A binder at this site on the TonB protein of Chryseobacterium faces a mixed chemical problem. Exposed aromatic and aliphatic side chains lie among charged helical residues and a polar loop, so covering the greasy surface also means finding partners for the charges and backbone groups around it.

The target sequence is: MKKVLASAFIFAFIFSSAQVSEFQRADSRYERKKTALYNKYPKPNDLRTKKEWLLTEDKITAYKTALEKASLEDQKMIAADPPVKTKVSKEAEYDKGKAGFQKLLYEAVDLDFLNFSSDSYKATISFVVDSKGNALNPKVKGNNEDVNAFIEAAFYRIKDKGKWKPAEDKGKPVSSNVSVPLTLNFKK

The starting minibinder is: MNRFEARIRQLGPDRFRVRARAQWRTRKGELRVWVFEKTARSRRAAEHFIERVRRQYNLILAAN

Folding the sequences together gives this model.
């Protein structure tokens, strides 16, 4: 029993690292190509700006591809747990509270490379907290699908920075849906 | 389909809500829609925001 629990913990950690590594690879490729681009065109010009935008497009696509893979993996974990409950006696709780989760998520979002000019961005992130406390399958609702992807990626980056206590129904841990509103504020 | 639309809604004497919607198709055929929003203190500031976003949109189109 203890050996089985240790193996499950190690296995879950390996999956979490693999999910984040895809985002890290996309970031590294983007930065390497951007550096090469700026070395070739050290002075600003329209051609450099156009080529840089294509690097941005490639990064967006790579993130969305990685998120699709992560979602399929998370759905398998959800399916292996008892069904998600819509009514619970005690809601899932983050060890740093809702505000702590929002702060960590906000700090992990990286949008500067998009040149997104809005003053703020409102969204809602929804995910499953399973009966074991795993936070799985984030989906962001907001009016810019590309921005939403980078918020979903930030969710994966902070996955192991805190712990979720699962919801309870009649004193037993159950899977549940969690929704957290977000407002990202940018410079004026 | 490539499309750029913008509007300014006056909320008060010094409050203008700007919304710009930029739609384009990537080289791989994927449809992208970006919505930009800002509250500006004047109509001129709102118009400057629209022009900045429009320039960004035109560069994206030219890159594709």

Every structure and outcome here comes from computation, and none has been measured in an experiment.

In the starting model, the binder's third strand runs alongside target S118 and D119, while its W34 nestles against target W53, L114 and F116. The binder's helix covers target T49, K50 and W53. Each variant is built from the running best, initially this design.

The predicted effect of T26A with K28N on target engagement is an improvement over the start. Before and after, binder positions 26 and 28 only graze target E57 and T61, respectively. Between them, however, binder R27 gains salt bridges to target E57 and D58, so the mutations may help position its loop. Both are carried forward.

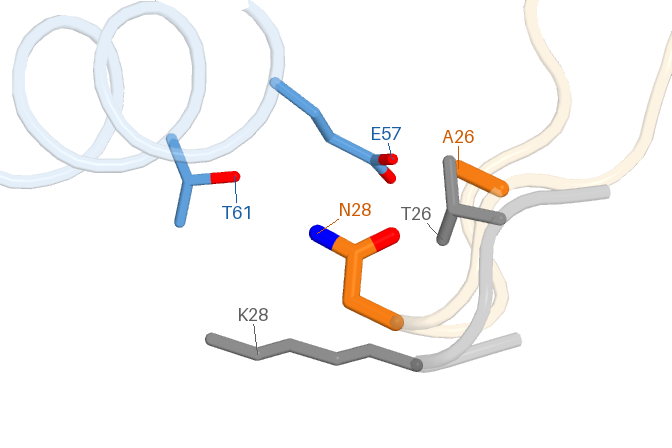
T26A and K28N near target E57 and T61, with old side chains in gray, new ones in orange and target residues in blue. The close-ups each come from a single predicted structure, whose polar contacts are dashed; a bond that most other predictions lack is treated as absent in the text.

Judged against the running best, R27V with F49R confers greatly diminished predicted binding. Binder R27 lies against target L54 beside those acids, and binder F49 starts out touching target S117. The variant cannot be placed reliably. Valine cannot form salt bridges, and arginine puts a charge in place of an aromatic ring, so either could be responsible.

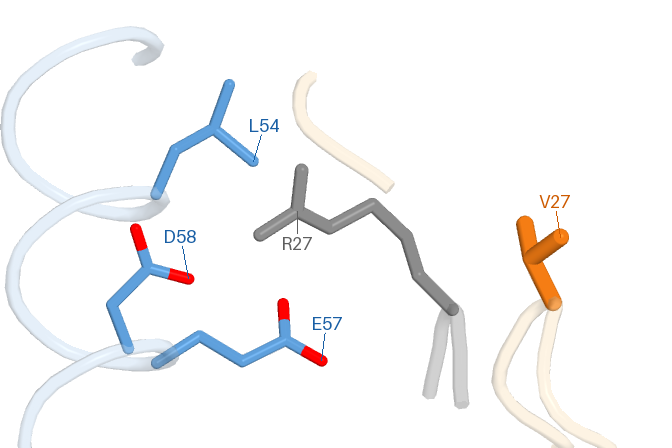
R27V, overlaid on the earlier pose, with target L54, E57 and D58.

A26Y, V33W, V35S and A63Y together are computed to be a severe impairment. In the running best, binder A63 fits against target K50 and L54, binder V35 meets target N143, and the other positions are peripheral. No dependable pose emerges. Three new aromatic rings may crowd the interface.

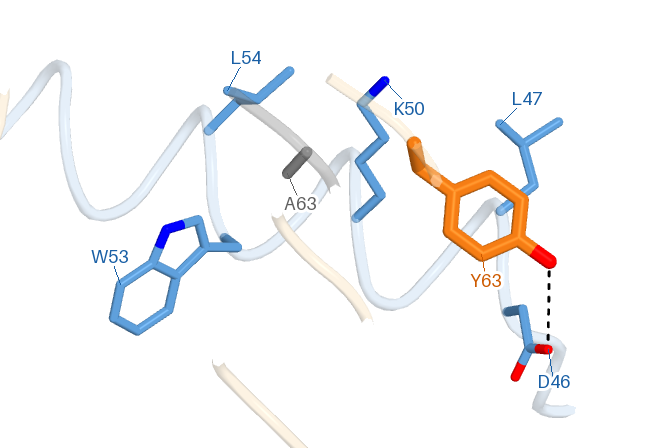
A63Y among target D46, L47, K50, W53 and L54.

The binder with R27Y and N64K is expected to bind far less avidly than the running best. Its placement is uncertain. Binder N64 only skims the target helix, which makes losing the arginine beside target E57 and D58 the likelier cause, although the lysine may contribute.

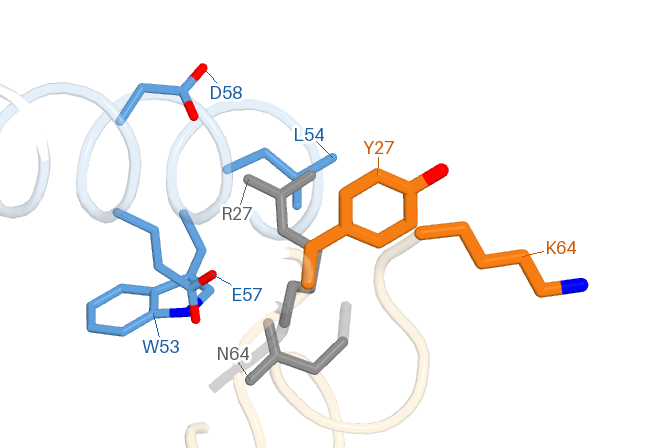
R27Y and N64K with target W53, L54, E57 and D58.

Applied to this binder, W34N and A63F yield a much looser predicted complex, with no trustworthy geometry. Binder W34 spans target W53, L114 and F116 and hydrogen-bonds to target D146. Asparagine can donate a hydrogen bond but cannot replace the broad indole surface. Added bulk at position 63 is also a suspect.

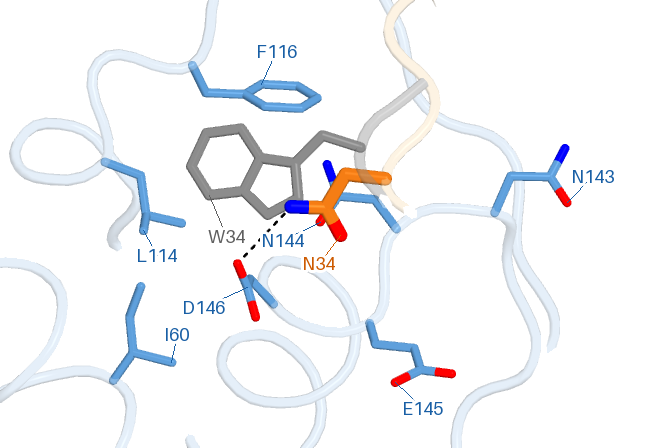
W34N with target residues including L114, F116, N144 and D146.

The modelled effect of R27A with R32M is sharply reduced engagement. These arginines pair with target acids, R27 with E57 and D58, and R32 with D146. The variant finds no convincing pose. Methionine would relieve repulsion from target K64, but any such benefit appears outweighed by what the arginines supply.

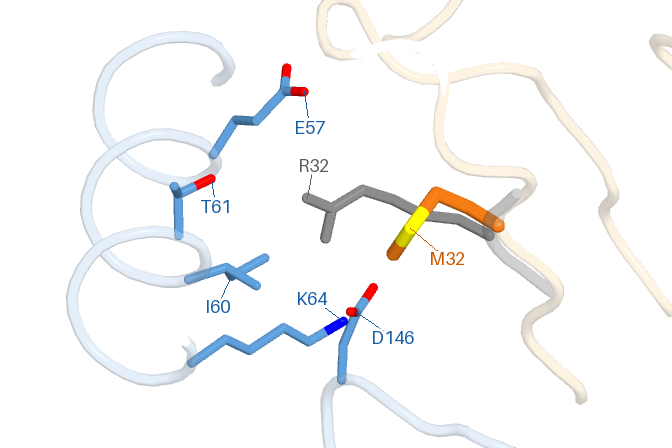
R32M, overlaid on the earlier pose, with target E57, I60, T61, K64 and D146.

Against the running best, A26N, V33I, V35H and I60L confer much weaker predicted binding. Binder N26 adds a hydrogen bond to target E57, and H35 another to the backbone of target N143. Binder I33 stays peripheral, and L60 still touches target W53. Elsewhere, salt bridges from binder R17 to target D119 and binder R27 to target E57 disappear as other polar contacts form. The contacts do not explain so large a drop.

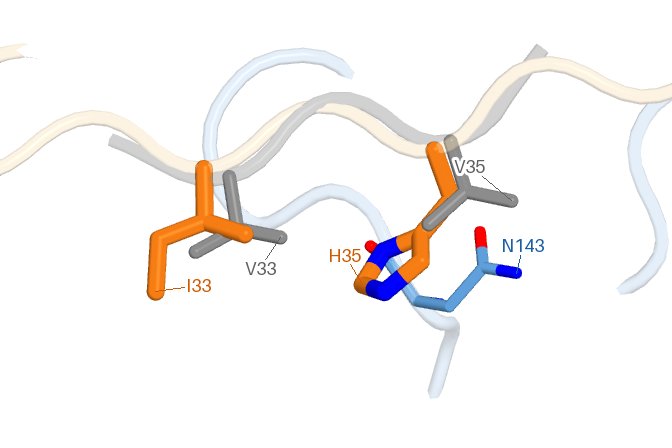
V35H and V33I beside target N143.

E37T with K38H is a probable major impairment in the model. Binder E37 uses its backbone to hydrogen-bond with target S118 and D119, while K38 rests on D119. Threonine bonds to D119 without preserving that backbone pairing, and histidine makes no lasting contact. Binder R27 also leaves target L54 and D58, suggesting that the disturbance spreads beyond the strand.

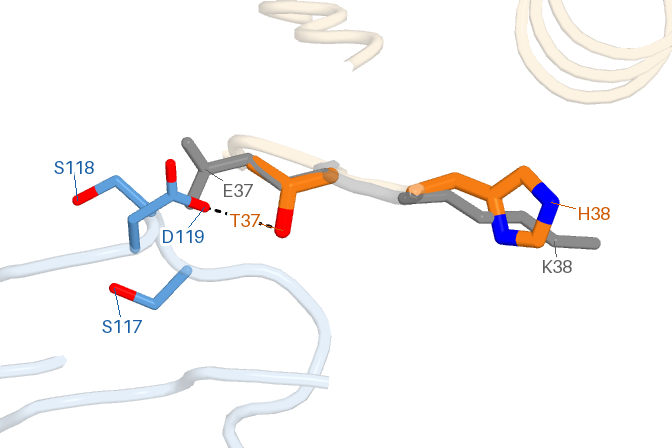
E37T and K38H with target S117, S118 and D119, the old binder overlaid on the new pose.

With F36L and Q56T, the binder is predicted to hold the target far less avidly. Leucine retains the contact with target F116, but threonine loses the glutamine's hydrogen bond to the backbone of target N115, probably because it is too short. New contacts from binder R55 and L59 to target D46 apparently do not compensate, and either mutation may carry the cost.

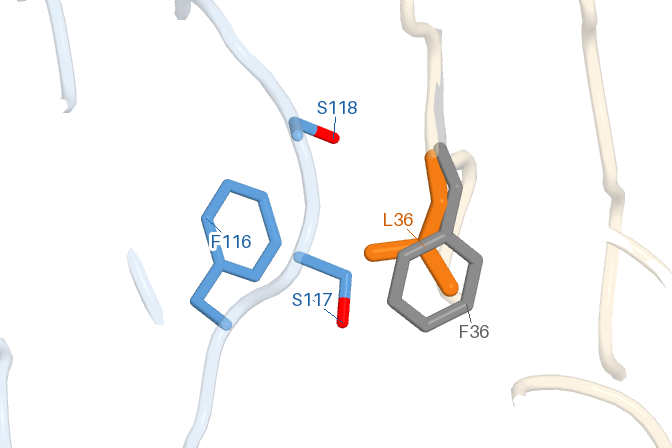
F36L beside target F116, S117 and S118.

Introducing E37D and A63L yields a far looser binder by prediction, and its pose is unresolved. Aspartate keeps the charge at a position that binds through its backbone. Leucine again enlarges the alanine facing target K50 and L54, so crowding is plausible, although aspartate's poor strand propensity could matter too.

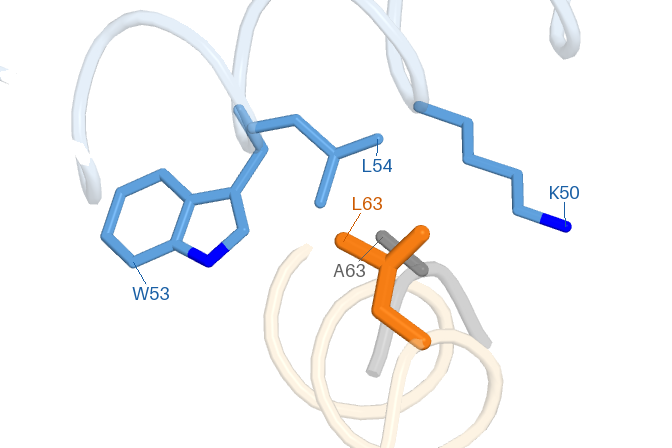
A63L with target K50, W53 and L54.

The computed effect of V33I, V35P, F36I and A40V is improved engagement relative to the running best. Binder P35 and I36 preserve contacts with target N143 and F116, respectively, while I33 remains marginal and V40 has no stable target partner. Binder K38 replaces R17 in a salt bridge with target D119, and binder L59 reaches target D46, although R27 loses its bridge to target E57. Proline and the beta-branched residues may favor a suitable strand shape, but none can be credited alone. All four are carried forward.

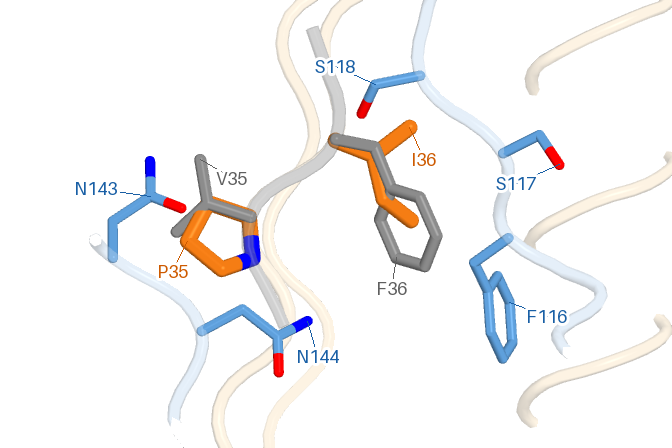
V35P and F36I with target F116, S117, S118, N143 and N144.

Judged against this new running best, N28K, I36F, L59N and I60L confer greatly diminished modelled binding. No reliable arrangement is found. Two mutations restore starting residues, while the others alter binder L59, which covers target D46, T49 and K50, and binder I60, which meets target W53 and F116. Poorer hydrophobic packing along the helix is one possible explanation.

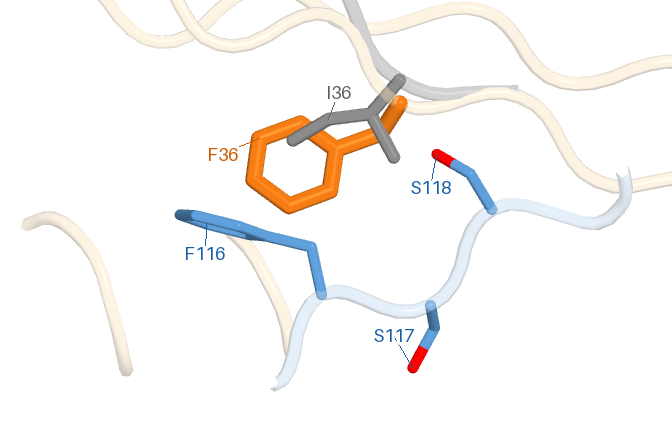
I36F beside target F116, S117 and S118.

E30D, R55N, Y57E and L59M amount to a large predicted impairment and leave the docking uncertain. They shorten binder E30, which pairs with target K64, remove the charge that pairs binder R55 with target D46, and reshape position 59. Binder Y57 has no consistent target contact, so its replacement might act through the binder's own fold.

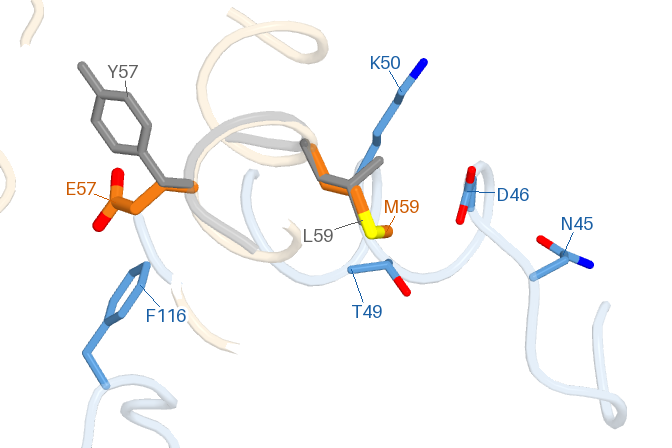
L59M and Y57E, overlaid on the earlier pose, with target N45, D46, T49, K50 and F116.

The binder with E37V and N64Q is expected to bind about as avidly as the running best. Valine preserves the backbone hydrogen bonds to target S118 and D119, suggesting that the glutamate's charge is dispensable. Binder Q64 gains a hydrogen bond to target E57 as binder R32 loses its salt bridge there. Neither mutation is kept.

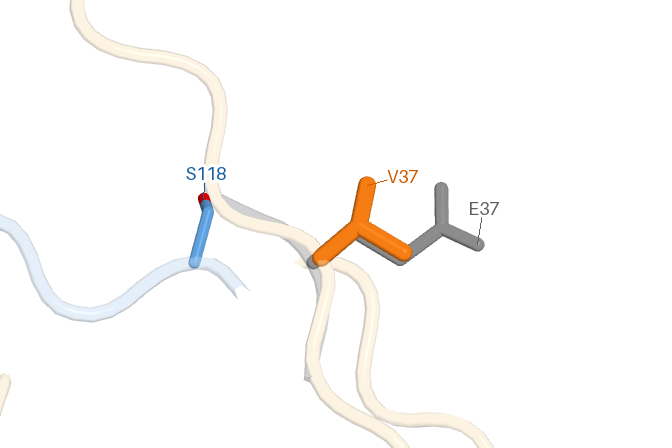
E37V beside target S118.

Applied to the running best, P35V, I36K, E37G and V40A yield much looser computed binding, with no credible pose. Positions 35 and 40 revert to their starting residues. Lysine puts a charge where isoleucine meets target F116, and glycine may slacken the backbone that pairs with target S118 and D119. Their effects cannot be separated.

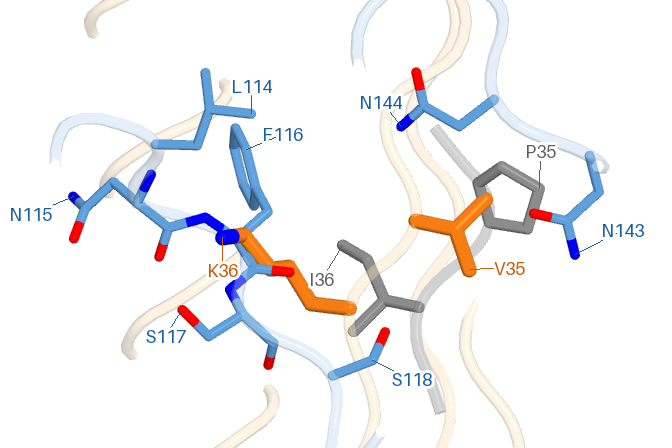
P35V and I36K, overlaid on the earlier pose, with target residues including F116, S118 and N143.

The best design overall carries T26A, K28N, V33I, V35P, F36I and A40V. Its interface is modelled with confidence, and it is predicted to bind better than the start.

Its sequence is: MNRFEARIRQLGPDRFRVRARAQWRARNGELRIWPIEKTVRSRRAAEHFIERVRRQYNLILAAN

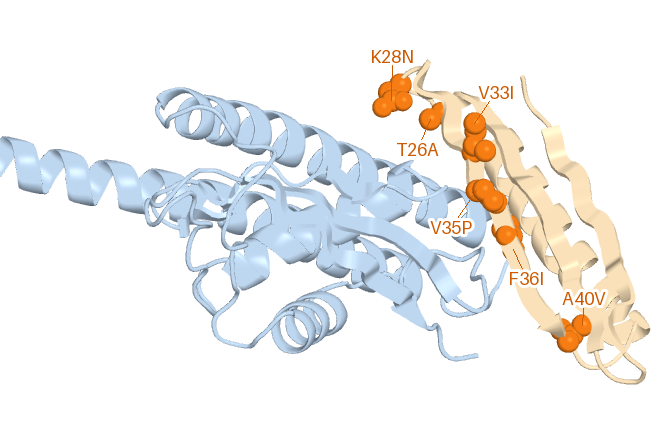
The final complex, with the target in pale blue, the binder in pale orange and side chains that differ from the start as orange spheres.

For this target, the predictions favor a hydrophobic center: tryptophan at binder position 34 and isoleucines at 36 and 60, together covering target W53, L114 and F116. Along the binder's helix, they favor a glutamine at 56 that reaches target N115, leucine at 59 and a small residue at 63. The strand around position 37 should keep its backbone pairing with target S118 and D119, which both glutamate and valine allow. At the rim, the favored design offers binder R27, R32, K38 and R55 to the target's acidic surroundings, and binder E30 to target K64.

Because the mutations come in groups, these preferences are inferences. With that caution, the predictions argue against removing the binder's rim arginines, enlarging position 63, making the hydrophobic center polar, or disturbing the paired strand.